The target was an ACT domain-containing protein from Pseudomonadota, possibly a single domain of a longer chain. Its site comprised a helix, the loop leading into it and a neighbouring strand.

Target sequence: VLLRDLARSGRLARLRVRLKDQPGQLFHVARVFHEQNVNIIEVYHQRVFTTLPAKGLITDIECETRDAAHLDRLMAALVREGYDVSRVELA

The starting design was a 64-residue minibinder with two helices at the interface: NLSSGLSRRARLEALERGFEEALAAIRRRIERARRAGLVDEEFEREIRELRKEMISAFLEAAND

Predicted structure:
Amino acid sequence: VLLRDLARSGRLARLRVRLKDQPGQLFHVARVFHEQNVNIIEVYHQRVFTTLPAKGLITDIECETRDAAHLDRLMAALVREGYDVSRVELA
Amino acid sequence: NLSSGLSRRARLEALERGFEEALAAIRRRIERARRAGLVDEEFEREIRELRKEMISAFLEAAND
Repeated sequence: VLLRDLARSGRLARLRVRLKDQPGQLFHVARVFHEQNVNIIEVYHQRVFTTLPAKGLITDIECETRDAAHLDRLMAALVREGYDVSRVELA
Repeated sequence: NLSSGLSRRARLEALERGFEEALAAIRRRIERARRAGLVDEEFEREIRELRKEMISAFLEAAND
């Protein structure tokens, strides 16, 4: 499946999540995605986020959802688990 | 076992790298199939299932 096709259908989303400075935090976040039946497509770690304060790890996760309501439920679940999360523009 | 804290961190970091590489490998598999004209609904379904299974396996490994 092409990323462009997912973007056209509104099913591709990129979420920016601040990971806690503890080992395994990426997998704690990934577990939330998995439990919400949201397929992770790509993970981008903190290689370019020098403008953020502190040494917290900023991670962008691209994912496939069914629709906007599904994405909202995922974001609510991430917030419920204590993560700062925001949606960012693709590309 | 004598340096379990450091060893656990190293294992989780290696798992994270492996997870990212597995995602990249799937992306490359999709790209190859696209160039060969082999992408159809069944292929897309197989890739979606492969991602889910791969993610589940990494989540289980990270639970240790």

On the target, the loop carried P23 and G24, the helix presented L26, F27, A30, R31 and H34, and the strand included N39 through H45. All structures and outcomes described here are computed predictions, untested by experiment. Each mutant was made from the running best, initially the starting design.

## Mutant 1: E16M/A62M

Methionine replaced binder E16, which touched target L26 and F27, and binder A62, which also met F27. Predicted affinity was far lower. The complex could not be modelled reliably, leaving the cause open.

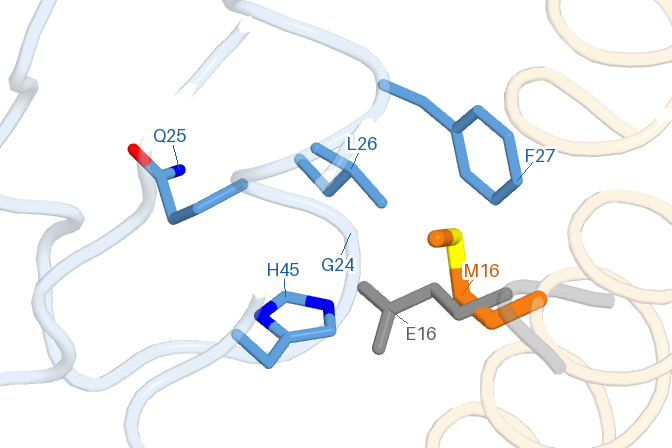
E16M overlaid on the earlier pose, with the old side chain gray, the new one orange and target G24, Q25, L26, F27 and H45 blue. Here and below, any dashes link polar atoms that lie close in one sampled model; the text follows the consensus of the predictions, so the two can differ.

## Mutant 2: R9W/R51L

Binder R9 had rested against target P23, and binder R51 against target N39 and I41. Making both hydrophobic lowered predicted affinity sharply. No dependable binding geometry emerged to show which edit was responsible.

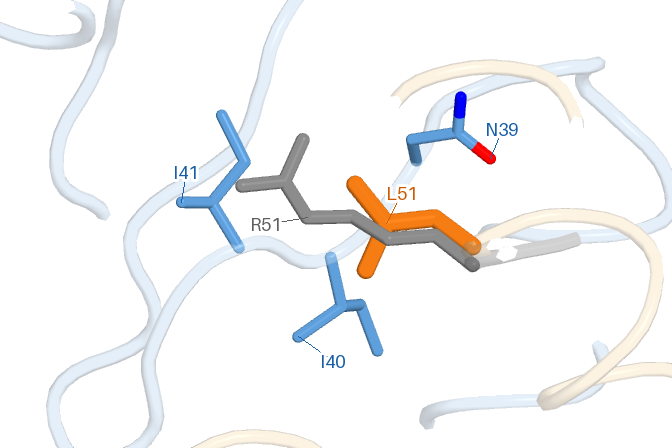
R51L beside target N39, I40 and I41.

## Mutant 3: E16Q/E20W

Binder E16, beside target L26 and F27, changed along with E20, which hydrogen-bonded to target H45. The pair gave lower predicted affinity. Q16 retained only target L26, while W20 spread over target L26, V43, Y44 and H45 without the hydrogen bond. Broader coverage, and new polar bonds to the strand elsewhere, apparently did not repay the loss of the glutamates.

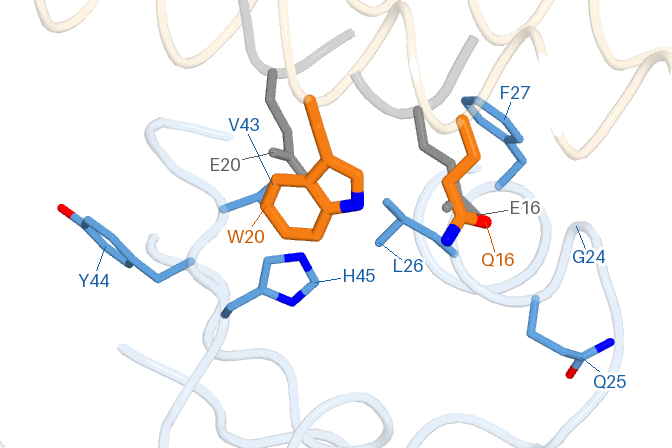
E20W and E16Q near target L26, F27, V43, Y44 and H45.

## Mutant 4: R9A/E20L

Alanine replaced binder R9 at target P23, and leucine replaced binder E20 at target H45. Predicted affinity was higher, and this became the running best. A9 still reached the proline, while L20 traded the hydrogen bond for packing among target L26, V43 and H45. Leucine plausibly suited this largely nonpolar patch, although neither edit was tested alone.

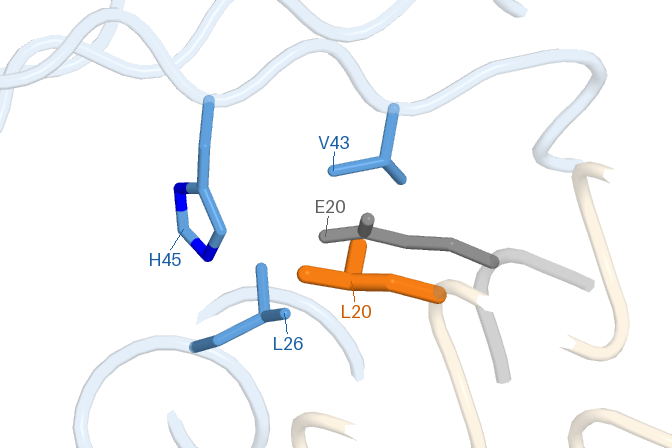
E20L among target L26, V43 and H45.

## Mutant 5: E13V/L59E

Binder E13 had no lasting partner, whereas L59 lay among target F27, A30, R31 and H34. This mutant had much lower predicted affinity. V13 remained unengaged, and E59 formed a salt bridge with target R31 but left A30 and H34. The binder shifted and lost contacts with the target loop, suggesting that an ion pair was a poor substitute for leucine's fit.

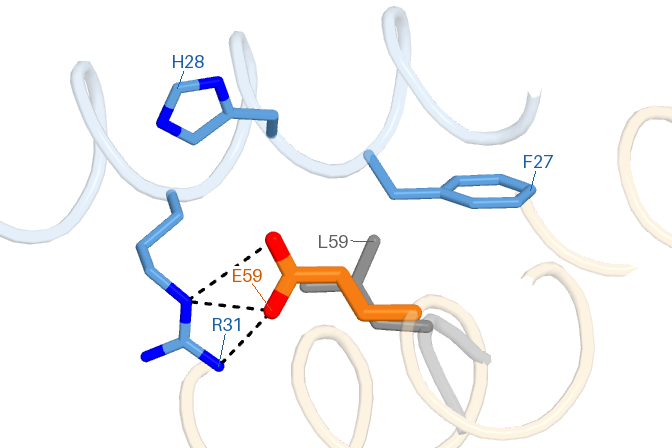
L59E near target F27, H28 and R31, with the old binder overlaid on the new pose.

## Mutant 6: E44W/R51K

Before these edits, binder E44 touched target V1 and binder R51 touched target I41. Predicted affinity came out lower. W44 met target L6 instead, and K51 hydrogen-bonded to the backbone of target I41. These contacts did not explain the decline.

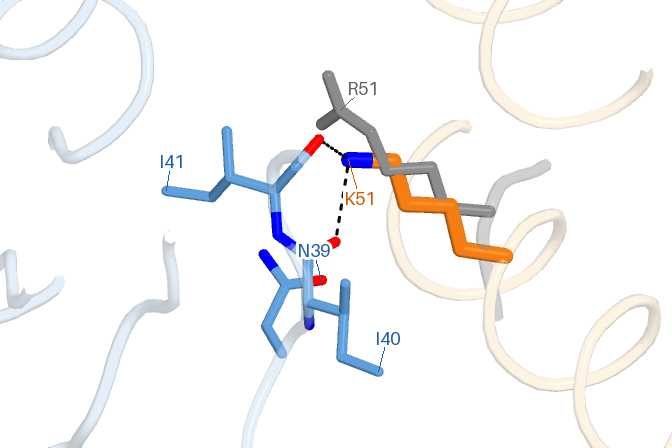
R51K alongside target N39, I40 and I41.

## Mutant 7: E16I/L59K

Isoleucine replaced binder E16, then touching target L26 and hydrogen-bonding to H45, while lysine replaced binder L59 on the target helix. The result was far lower predicted affinity, with no trustworthy placement of the binder. Lysine may have been repelled by target R31, and isoleucine lacked the glutamate's hydrogen-bonding group.

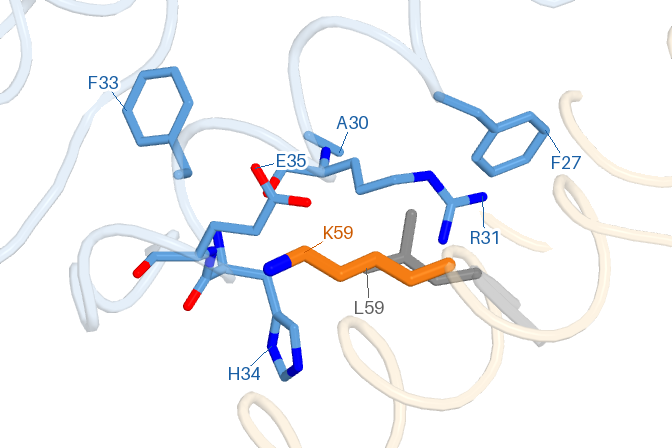
L59K overlaid on the earlier pose, near target F27, A30, R31 and H34.

## Mutant 8: E13K/R51S

Binder E13, without a regular contact, became lysine, and R51, lying against target I41, became serine. Predicted affinity was essentially unchanged, so the running best stayed. K13 reached target P23, while S51 only grazed target N39. Either the arginine was dispensable or gains elsewhere offset its loss.

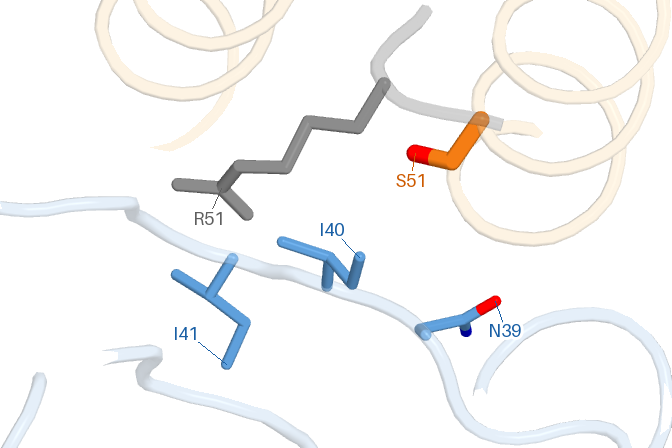
R51S facing target N39, I40 and I41.

## Mutant 9: A9W/L12N

Both binder positions faced the target loop, A9 at P23 and L12 at P23 and G24. Changing them lowered predicted affinity. W9 and N12 each touched the proline, but N12 missed the glycine. A polar amide may have covered the loop less well than leucine, though the bulky tryptophan could also have contributed.

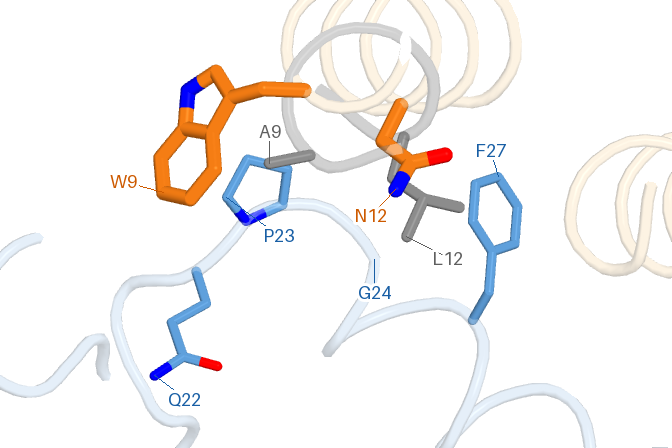
L12N and A9W near target Q22, P23, G24 and F27.

## Mutant 10: R51W/K52V

Binder R51 and K52 lay along the target strand, at I41 and N39 respectively. With tryptophan and valine there, predicted affinity was much lower, and the binder's position was uncertain. A rigid ring may have been harder to accommodate than a flexible chain, and valine generally favours helices less than lysine does.

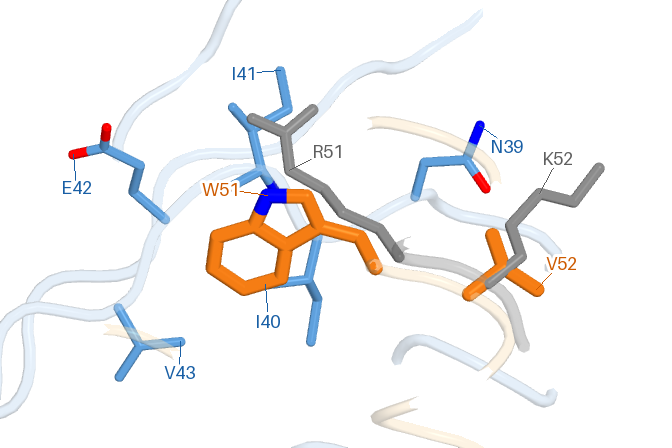
R51W and K52V beside target N39 through V43.

## Mutant 11: F19I/E41D

The ring of binder F19 sat against target L26 and F27, while binder E41 had no persistent contact. Predicted affinity fell far below that of the running best. Neither new residue engaged the target, and binder I55 lost target I40. The likelier cause was that the shorter isoleucine could not fill the ring's space.

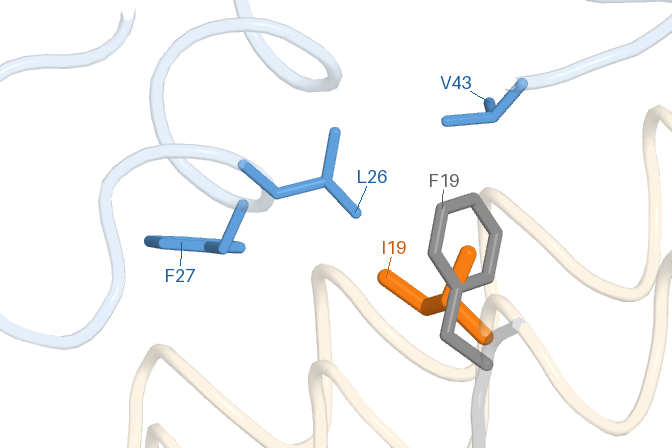
F19I near target L26, F27 and V43.

## Mutant 12: L23F/N63S

Binder L23 touched target V43, and binder N63 just brushed target R31. The mutant had higher predicted affinity, and both edits were carried forward. F23 extended along target I40, I41, E42 and V43, whereas S63 found no consistent partner. Fuller coverage of the strand by the flat ring probably explained the gain, though a contribution from serine remained possible.

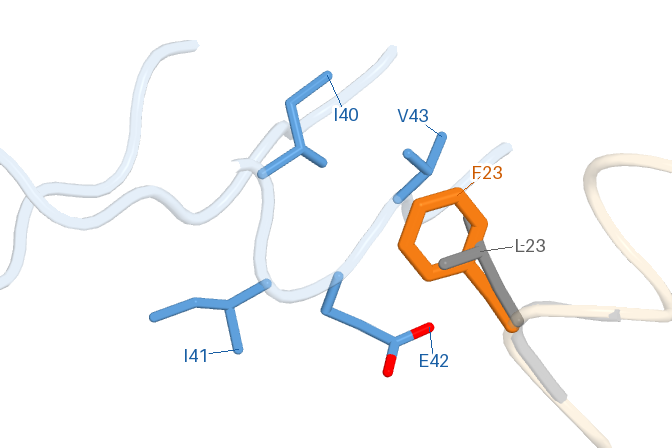
L23F beside target I40, I41, E42 and V43.

## Mutant 13: E16S/F58W

In the running best, binder E16 hydrogen-bonded to the backbone of target G24 and touched L26, while binder F58 met target F27. These edits left predicted affinity far lower. S16 scarcely reached the glutamate's partners, and W58 made no sustained contact. Serine was perhaps too short and tryptophan too large.

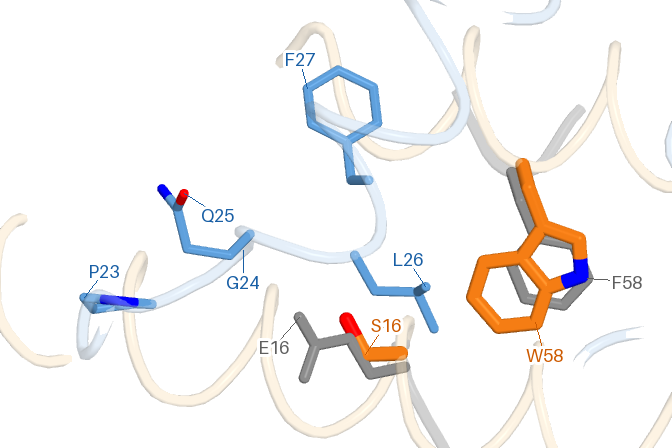
E16S and F58W near target P23 through F27.

## Mutant 14: F58I/L59V

Binder F58 and L59 shared target F27, with L59 also reaching target A30, R31 and H34. Predicted affinity was much lower with the β-branched pair. I58 kept target F27, but V59 held only R31 and H34. Branching near the backbone may have reduced both reach and helix stability.

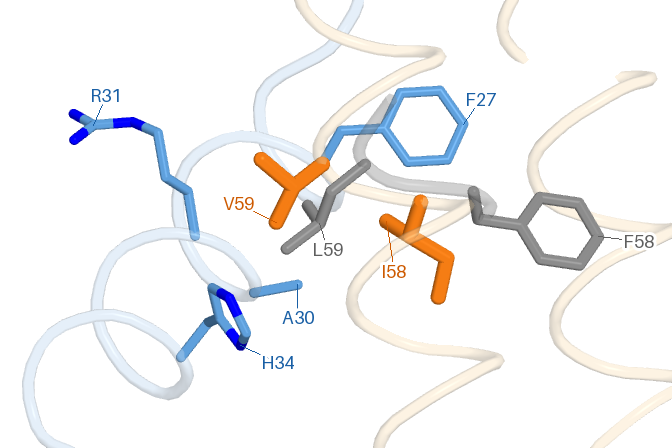
L59V and F58I facing target F27, A30, R31 and H34.

## Mutant 15: E16D/I55V

Each edit removed one carbon, from binder E16 at target G24 and L26 and from binder I55 at target I40. Lower predicted affinity followed. V55 kept its partner, but D16 left target G24 and hydrogen-bonded to the backbone of F27 instead. The shorter acid seemed less able to reach the loop.

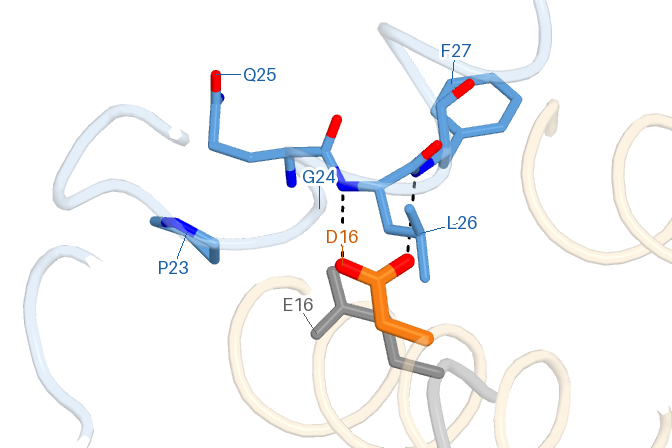
E16D beside target P23 through F27.

## Mutant 16: R51F/L59A

Binder R51 hydrogen-bonded to the backbone of target I41, and binder L59 spanned the target helix from F27 to H34. Replacing them made predicted affinity far lower. No credible arrangement of the complex was found. Phenylalanine could not supply that hydrogen bond, and alanine probably left a gap against the helix.

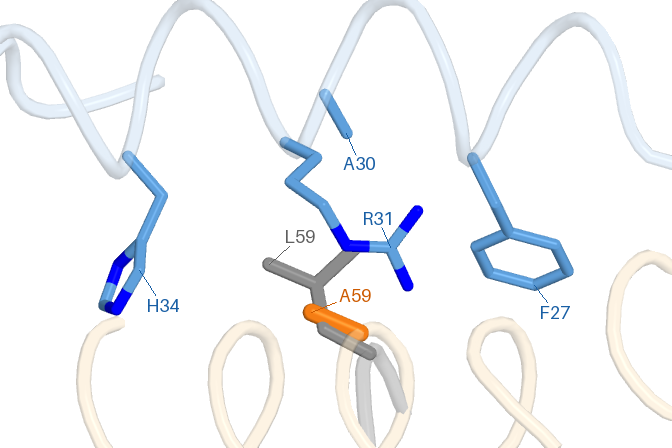
L59A overlaid on the earlier pose, with target F27, A30, R31 and H34.

## Mutant 17: I55V/D64Q

Binder I55, against target I40, again became valine, this time alongside an edit to the binder's unengaged terminal D64. Predicted affinity was higher, making this the running best. V55 retained target I40, Q64 stayed free, and binder E44 gained target L2. The contacts offered no clear explanation, but the result suggested that E16D had been the liability in mutant 15.

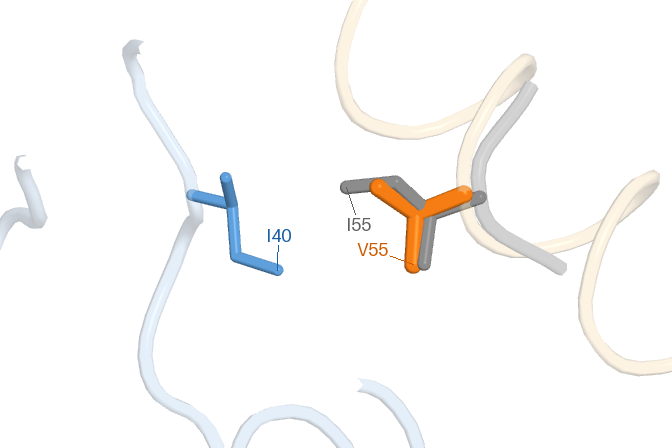
I55V next to target I40.

## Mutant 18: F58Y/L59F

Binder F58 and L59 both touched target F27 and A30, and L59 extended to target R31 and H34. Enlarging both gave much lower predicted affinity. Y58 hydrogen-bonded to the backbone of target F27, but both residues lost target A30, and F59 also lost H34. The larger groups presumably fitted the helix surface less closely.

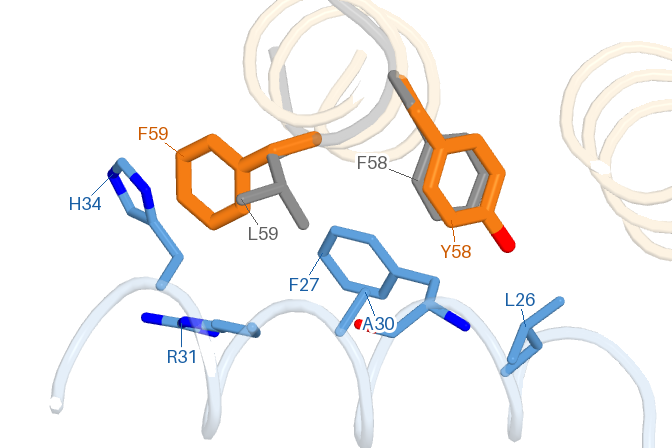
L59F and F58Y near target L26, F27, A30, R31 and H34.

## What the predictions favoured

The overall best was mutant 17, carrying R9A/E20L/L23F/I55V/N63S/D64Q. Its interface was modelled with confidence, and its predicted affinity was far higher than that of the starting design.

Final sequence: NLSSGLSRAARLEALERGFLEAFAAIRRRIERARRAGLVDEEFEREIRELRKEMVSAFLEAASQ

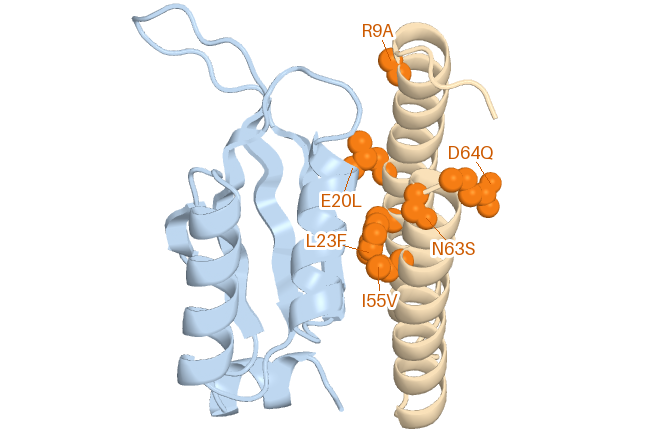
The final complex, with the target pale blue, the binder pale orange and side chains that differ from the start as orange spheres.

The predictions favoured a closely fitted hydrophobic face spanning the target's helix and strand. On the binder's first helix, this meant aromatic F19 against target L26 and A30, aliphatic L20 among target L26, V43 and H45, and aromatic F23 along target I40 through V43. On its second helix, V55 met target I40, F58 covered target F27 and A30, and L59 fitted among target F27, A30, R31 and H34.

Polar contacts bordered this face. Binder E16 hydrogen-bonded to the backbone of target G24 through F27, at the start of the helix, where exposed amide groups generally suit a carboxylate. Binder R27 and R48 formed salt bridges with target E42 and E64 respectively, though neither was varied. Binder R51 hydrogen-bonded to the strand, yet serine was tolerated there in one pairing.

Because edits came in pairs, rules for single positions remained inferences. The predictions argued against replacing binder E16, shrinking F19, making L12 polar or putting a large hydrophobic residue at position 51. They also favoured keeping binder F58 and L59, since every mutant that changed size, branching or charge there had far lower predicted affinity, even when it gained a hydrogen bond or salt bridge.